Editing a minibinder against a putative pre-16S rRNA nuclease

The target was a putative pre-16S rRNA nuclease from the Parcubacteria group.

Target sequence: MRILGIDYGSKRIGLAISDEEGLLAFPYLTLETEQLKKERYNLLKEICKKESVEKIVIGLPISFSGKEEQQARDTRGFAQDLKEALNLPVEFENEVLTTELAKRHFKGMGYKHVKVKLDASAAAIILQSYLDKKR

Starting binder sequence: SLMFLFILYPNSQKLMKYVEEGKKVPADTLRMFFENLALSMSPEEVEEAAKVQRTGTTKEIVEHNEKMIEKKIKEELQ

A model of the two together, with the target as the first chain:
């Protein structure tokens, strides 16, 4: 099953895609949020068709902060819009833990000074976390 | 590009565990891994890795890819 992972943001949307067996997630593309909405998600529809995507996984920010509560609310709204536009199953993956796992891994490699902003690949981290739980 | 490498490296370690456990690594998975890693390689490196991809055992392919990722990460951090 090929799965599309999404990291939703107000300005940019990160995309990741799995292999056909759902073993590994790979970074795919970054889209502009408002442009995608203006075109009624047509680019996402075409991507899902081209890649034969059967499921969407969206990162859901979880936090005790009120700001992150609003981001979670915005993300849920986006997910609903996608369900209607794409007619595909949509599931959530909690975002917080995936970033911490990435940091621990790179510290183990001896690259502790690397400050990696994972915006463009955050979708791949989210999707990989989802895939690892299913196996 | 450095972000791609940081995604690929933990994934190479997962594939190595599959190999060590005697699990089959699907051909589509190896192909997509190579295609994504190739985005960070020189033409000469792509040709070398493609030869390993075509002729190597799964273990040889995964080991070669992991070493290439380590090399490219070191190059990006310089």
């Amino acid at each position: 099953m090929r799965i599309l992972g999404i990291d939703y943001g107000s300005k940019r949307i990160g995309l990741a895609i799995s292999d056909e067996e759902g073993l590994l997630a790979f970074p795919y593309l970054t889209l502009e949020t408002e442009q995608l909405k203006k075109e009624r998600y047509n680019l996402l529809k075409e991507i899902c068709k081209k890649e034969s995507v059967e499921k969407i996984v969206i990162g859901l920010p979880i936090s005790f902060s009120g700001k992150e509560e609003q981001q979670a609310r915005d993300t849920r709204g986006f997910a609903q819009d996608l369900k209607e536009a794409l007619n595909l199953p949509v599931e959530f993956e909690n975002e917080v833990l995936t970033t911490e796992l990435a940091k621990r891994h790179f510290k183990g490699m001896g690259y502790k000074h690397v400050k990696v902003k994972l915006d463009a690949s955050a979708a791949a981290i989210i999707l990989q976390s989802y895939l690892d739980k299913k196996r | 590009s450095l972000m791609f490498l940081f995604i690929l490296y933990p994934n190479s370690q997962k594939l190595m565990k599959y190999v060590e456990e005697g699990k089959k690594v699907p051909a589509d998975t190896l192909r997509m891994f190579f295609e994504n890693l190739a985005l960070s390689m020189s033409p000469e490196e792509v040709e070398e890795a493609a030869k390993v991809q075509r002729t190597g055992t799964t273990k040889e392919i995964v080991e070669h890819n992991e070493k290439m990722i380590e090399k490219k990460i070191k190059e990006e951090l310089q």

Every structure and outcome here was computed, and nothing said about binding comes from a measurement.

Step 1 made two edits to the starting binder, F to L at position 33 and N to D at position 36, and the result was far inferior by the score. Both positions, in helix 2, still lay against target F26, but the smaller L33 no longer reached target L24. Putting a negative charge beside an aromatic ring may have been costly, although the edits were not tested apart. The start remained the working design.

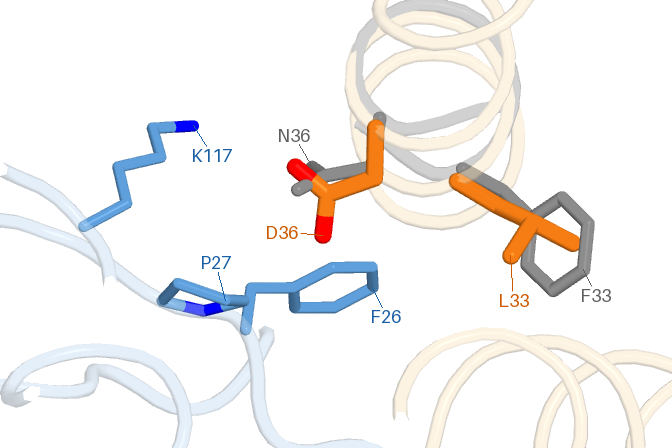
F33L and N36D near target F26 and P27, with the old binder laid onto the new pose, old side chains in gray, new ones in orange and target residues in blue. These views use one predicted model apiece and draw its polar contacts as dashes; the text follows the consensus of the predictions, so the two can differ.

Step 2, K to R at position 14, was superior by the score. The lysine, in helix 1, had formed a salt bridge with target D132. Arginine kept it and also rested against target L24 and Q128, suggesting that its broad, flat end supplied packing as well as charge. Binder I7 lost target I125 and binder L8 lost target F26, yet the balance was favorable, and R14 entered the working design.

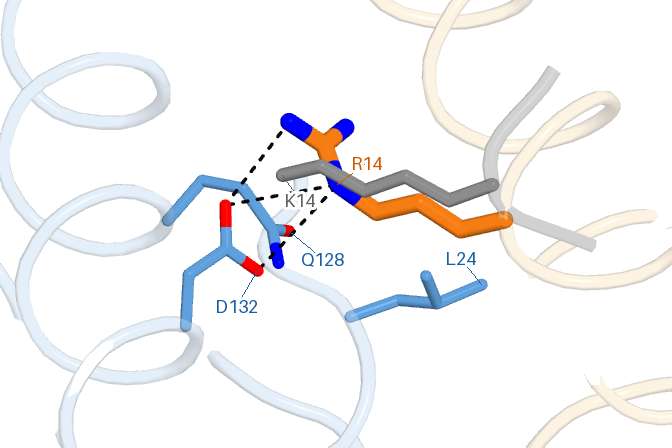
K14R beside target L24, Q128 and D132.

Step 3 changed P to N at position 10 and I to V at position 73, and came out about level. Asparagine gave up the proline's contact with target H105, while position 73, in helix 4, had no stable contact either way. The H105 contact therefore seemed dispensable. Neither edit was kept.

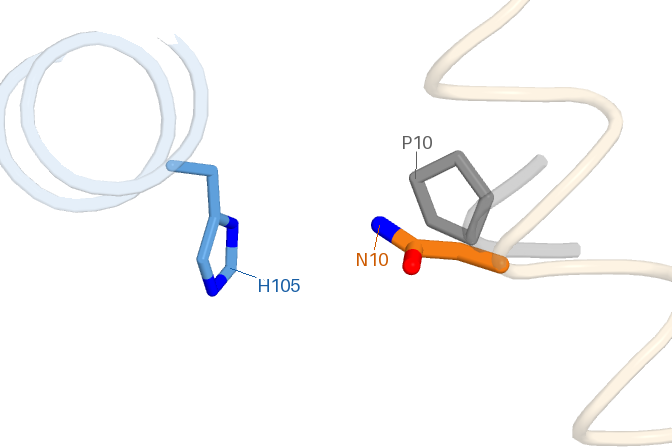
P10N beside target H105.

Step 4, N to R at position 11 with L to F at position 77, was expected to hurt and was dropped. Like the asparagine, R11 touched target L24 and hydrogen bonded to the backbone of target A25. It added packing on target Q128 and a bond to the backbone of target A124, while F77 grazed target Y111. These added contacts did not explain the decline.

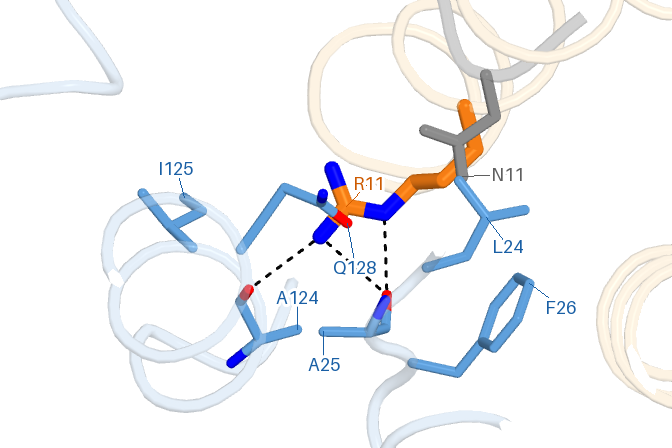
N11R among target L24, A25, A124 and Q128.

Step 5 changed L to Q at position 2 and left the score essentially unchanged. The leucine, at the start of helix 1, had no regular partner on the target, and glutamine only brushed target K115 and K117. Such a peripheral position plausibly tolerated either chemistry. The working design kept L2.

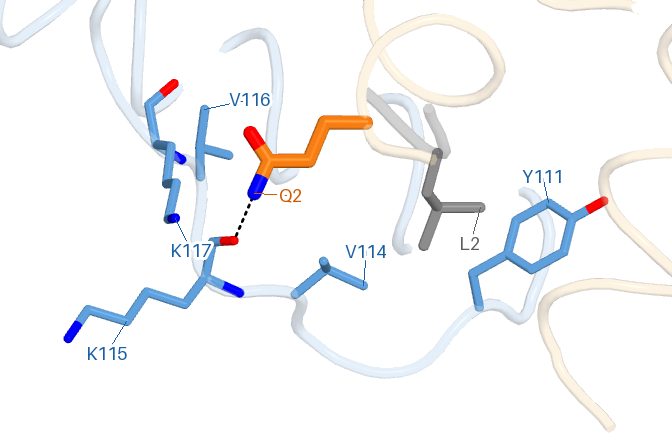
L2Q near target K115, V116 and K117.

Step 6 combined L to V at position 2 with T to Y at position 29, and was expected to hurt greatly. Binder T29, in helix 2, had hydrogen bonded to target D19 and fitted against target D19 and L24. The edited binder could not be placed reliably, so its contacts were unknown. A bulky ring may not have fitted where threonine sat. Both edits were discarded.

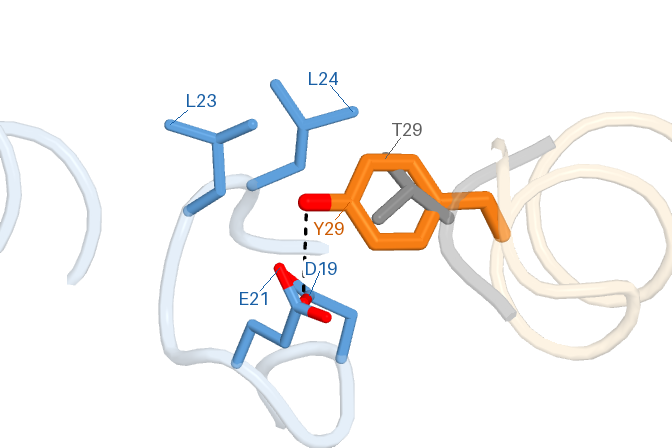
T29Y near target D19, L23 and L24.

Step 7, P to I at position 10 and F to M at position 33, made little difference and was not adopted. Isoleucine lost the contact with target H105, again without evident cost. Methionine preserved the packing against target F26, suggesting that a flexible hydrophobic chain could stand in for the ring at position 33.

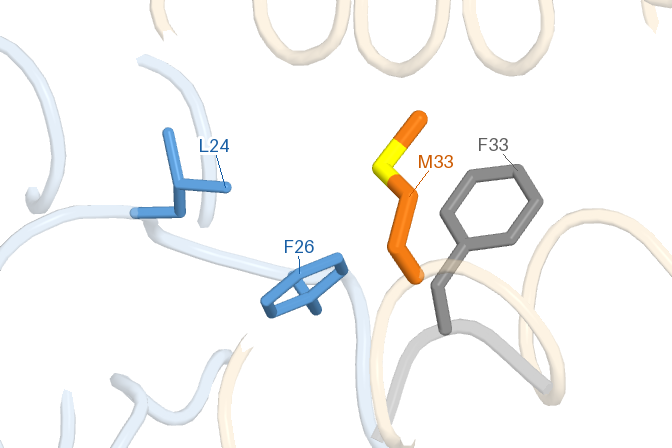
F33M beside target L24 and F26.

Step 8 changed R to H at position 14 and D to K at position 28, a pair far inferior by the score. H14 touched target L24 but lost target Q128 and the salt bridge to D132. K28 paired with target E20, replacing a like-charge encounter, but surrendered the aspartate's salt bridge to target R2 and its hydrogen bond to the E20 backbone. The new charge pair apparently could not repay these losses, and the working design stood.

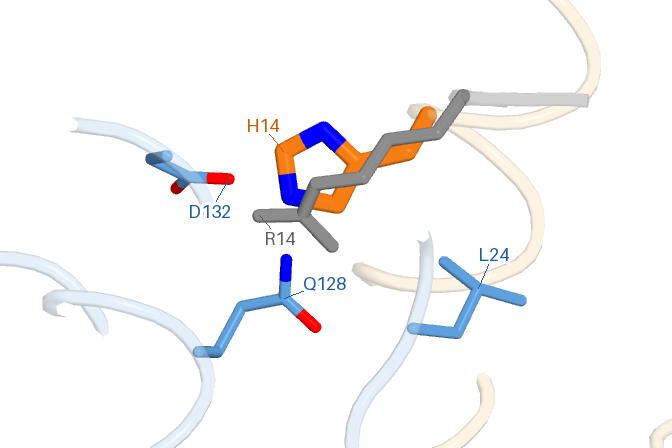
R14H beside target L24, Q128 and D132.

Step 9, N to M at position 11 and R to S at position 14, was also far inferior and was set aside. Methionine lay against target L24 and F26, but its side chain could not donate a hydrogen bond to the backbone of target A25. The short serine held none of the arginine's contacts. Losing either polar attachment could have contributed.

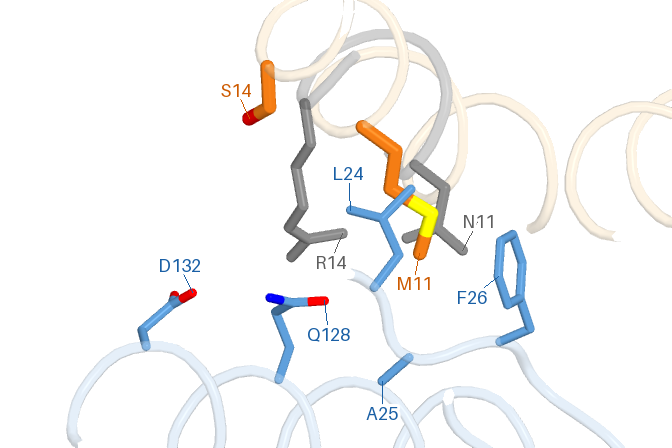
N11M and R14S near target L24, A25, F26, Q128 and D132.

Step 10 changed L to A at position 5 and L to K at position 39, and was expected to help. Neither leucine had made a lasting target contact. A5, in helix 1, now nestled against target F106 and Y111, while K39, in helix 2, skimmed target P27. In helix 4, binder I73 gained target M109 and Y111, and binder E76 hydrogen bonded to that tyrosine. The smaller alanine may have let this patch approach more closely, though its share was not isolated. Both edits joined the working design.

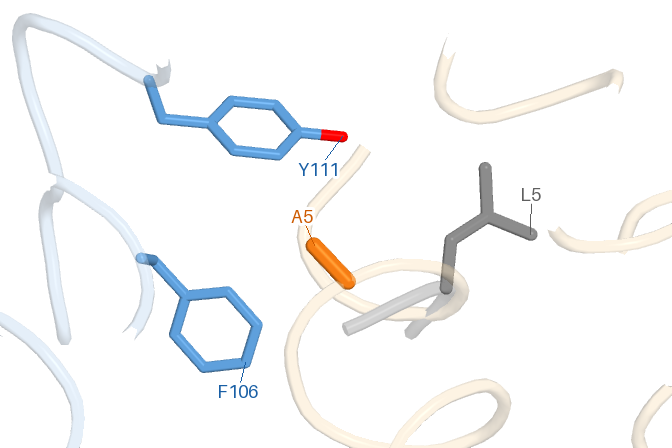
L5A beside target F106 and Y111, with the old binder laid onto the new pose.

Step 11, F to L at position 6 and I to L at position 7, was inferior by the score. Binder F6 had touched target F106, V114, V116 and I125, of which L6 retained only I125. L7 kept target P27 and added S121, A124 and I125, but binder A5 came away from target F106 and Y111. Losses around those aromatic residues may have outweighed the gains. The pair was not kept.

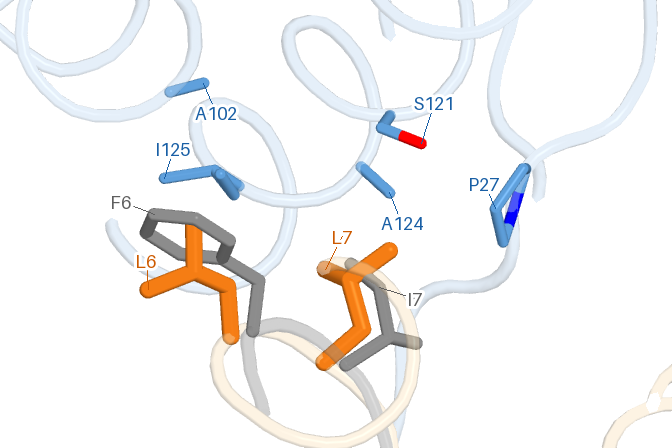
F6L and I7L near target P27, S121, A124 and I125, with the old binder laid onto the new pose.

Step 12 made the edits Y to R at position 9 and R to Y at position 14, which together were expected to hurt badly. R9, in helix 1, lost the tyrosine's packing on target M109. Y14 left target L24, Q128 and D132 to pack and hydrogen bond with target R135. A neutral ring could not preserve the salt bridge, which was probably part of the cost. Neither edit went forward.

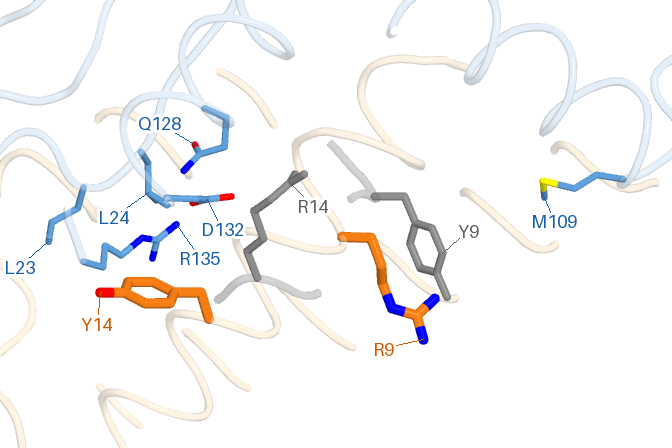
Y9R and R14Y with target M109, D132 and R135.

Step 13, I to Y at position 7 and T to I at position 29, was far inferior and was rejected. Y7 kept target P27 and added A124. I29 spread onto target L23 and F26 but lacked the hydroxyl that had bonded to target D19, and binder D28 now sat near that same acid. Covering a carboxylate while removing its partner and bringing a like charge close was plausibly unfavorable.

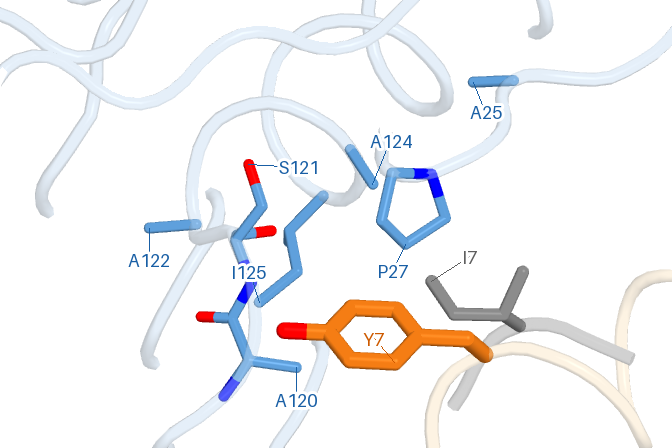
I7Y among target P27, S121, A124 and I125.

Step 14 changed D to W at position 28 and T to H at position 29, and by the score it was far inferior. Histidine preserved the hydrogen bond to target D19, so that bond alone was not enough. Tryptophan lay across target R2, I17, S18, D19 and F26, but the salt bridge to R2 and the bond to the target E20 backbone disappeared. The binder shifted, perhaps to accommodate the bulk, and the edits were dropped.

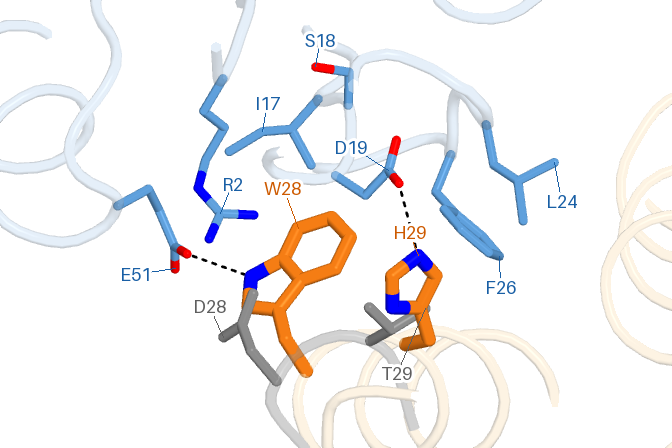
D28W and T29H near target R2, I17, D19 and L24, with the old binder laid onto the new pose.

Step 15, L to V at position 15 and K to Q at position 17, was expected to hurt and was not retained. In helix 1, valine still met target L24, and position 17 had no consistent target contact before or after. The contacts offered no explanation, though valine's weaker preference for helices was one possibility.

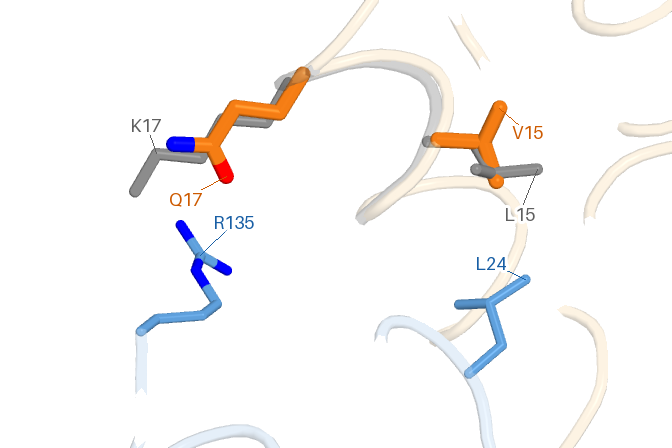
L15V and K17Q with target L24 and R135.

Step 16 changed T to M at position 29 and I to L at position 73, giving a far inferior design. Methionine touched target D19, L23 and L24 without the hydrogen bond, and binder D28 again drew near the negative charge of target D19. L73 held target M109 but lost Y111. The resemblance to step 13 suggested that a hydrophobic residue at 29 suited this acidic loop poorly. The working design was unchanged.

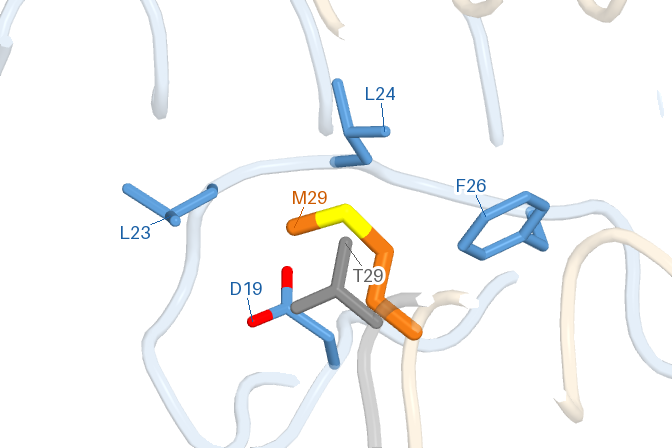
T29M beside target D19, L23 and L24.

Step 17, A to W at position 5 and N to F at position 36, was inferior by the score. F36 kept target F26 and added P27, but W5 lost the alanine's place against target F106 and Y111. Binder I73 also parted from target M109, and binder E76 lost its bond to target Y111. This undid much of what step 10 had added, consistent with a need for a small residue at 5. Both edits were left behind.

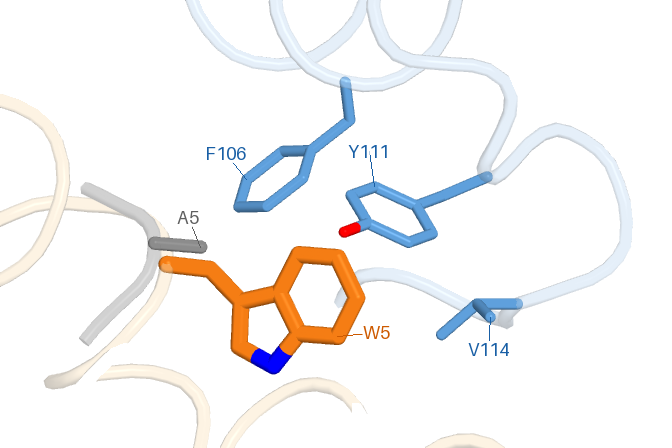
A5W near target F106, Y111 and V114.

Step 18 paired P to W at position 10 with M to Y at position 32, and was expected to hurt severely. W10 packed and hydrogen bonded with target H105. In helix 2, M32 had lain on target S18, D19 and F26, whereas tyrosine kept F26, reached target R2 and I17, and bonded to target E51. The binder moved, and its A5 lost target F106 and Y111. The larger rings may have made their contacts at the expense of overall fit, and neither was kept.

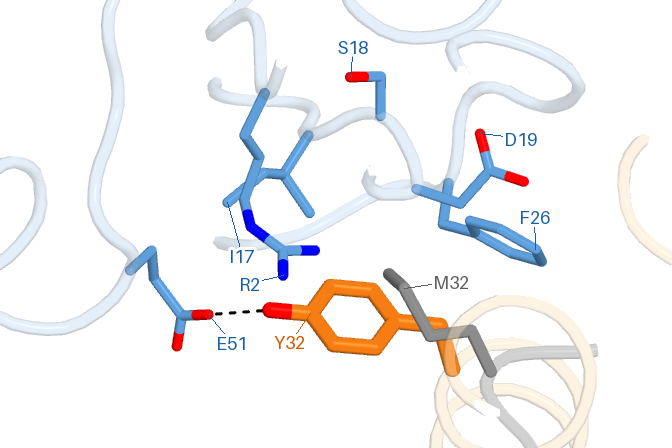
M32Y among target R2, I17, F26 and E51.

Step 19, F to L at position 6 and N to H at position 11, was superior by the score and became the working design. L6 rested on target A102 and F106, giving up V114, V116 and I125. H11 retained target L24 and the backbone bond to A25 while adding target F26 and Q128, so a compact polar ring seemed to suit the site. Binder S1, L2 and A5 gained target Y111, F106 and M109, respectively. L6 had made different contacts in step 11, and neither edit could be credited alone.

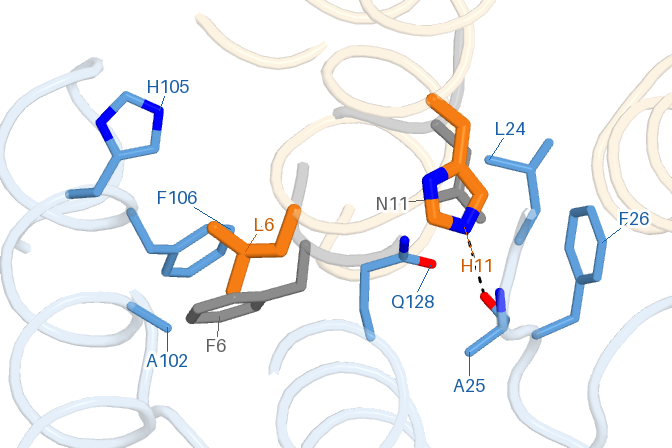
F6L and N11H with target A25, F26, A102, F106 and Q128.

That working design was the best overall, carrying A5, L6, H11, R14 and K39. It was far superior to the start by the score, and its interface was predicted with confidence.

Final binder sequence: SLMFALILYPHSQRLMKYVEEGKKVPADTLRMFFENLAKSMSPEEVEEAAKVQRTGTTKEIVEHNEKMIEKKIKEELQ

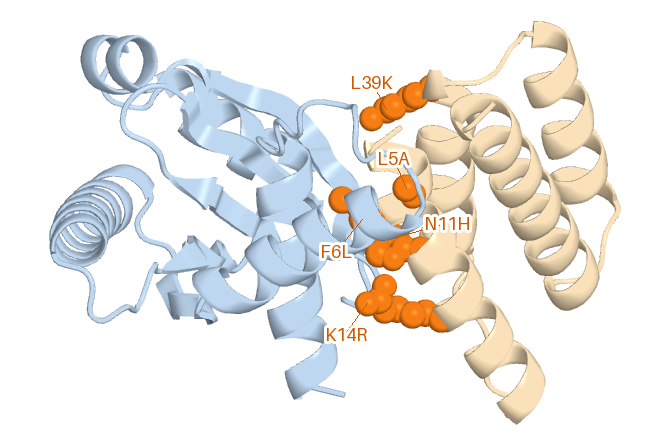
The whole final complex, with the target in pale blue, the binder in pale orange and side chains that differ from the start as orange spheres.

The predictions favored a binder that covered target L23, L24, F26 and P27 with hydrophobic side chains, here M3, I7, L8, L15, Y18, M32 and F33, and set polar attachments around them. These were arginine at 14 for target D132, a compact hydrogen bond donor at 11 for the backbone of target A25, aspartate at 28 for target R2, and threonine at 29 for target D19. At the patch formed by target F106, M109 and Y111, they favored a small residue at 5, leucine at 6 when paired with histidine at 11, and support from binder I73, E76 and L77.

Binder positions 2, 10 and 33 tolerated some substitution. The predictions disfavored designs that gave up the salt bridges at 14 or 28, enlarged residue 29, or put large rings at 5, 7 or 32, even when new contacts appeared. Because these edits all came in pairs, the cost of each one remained an inference.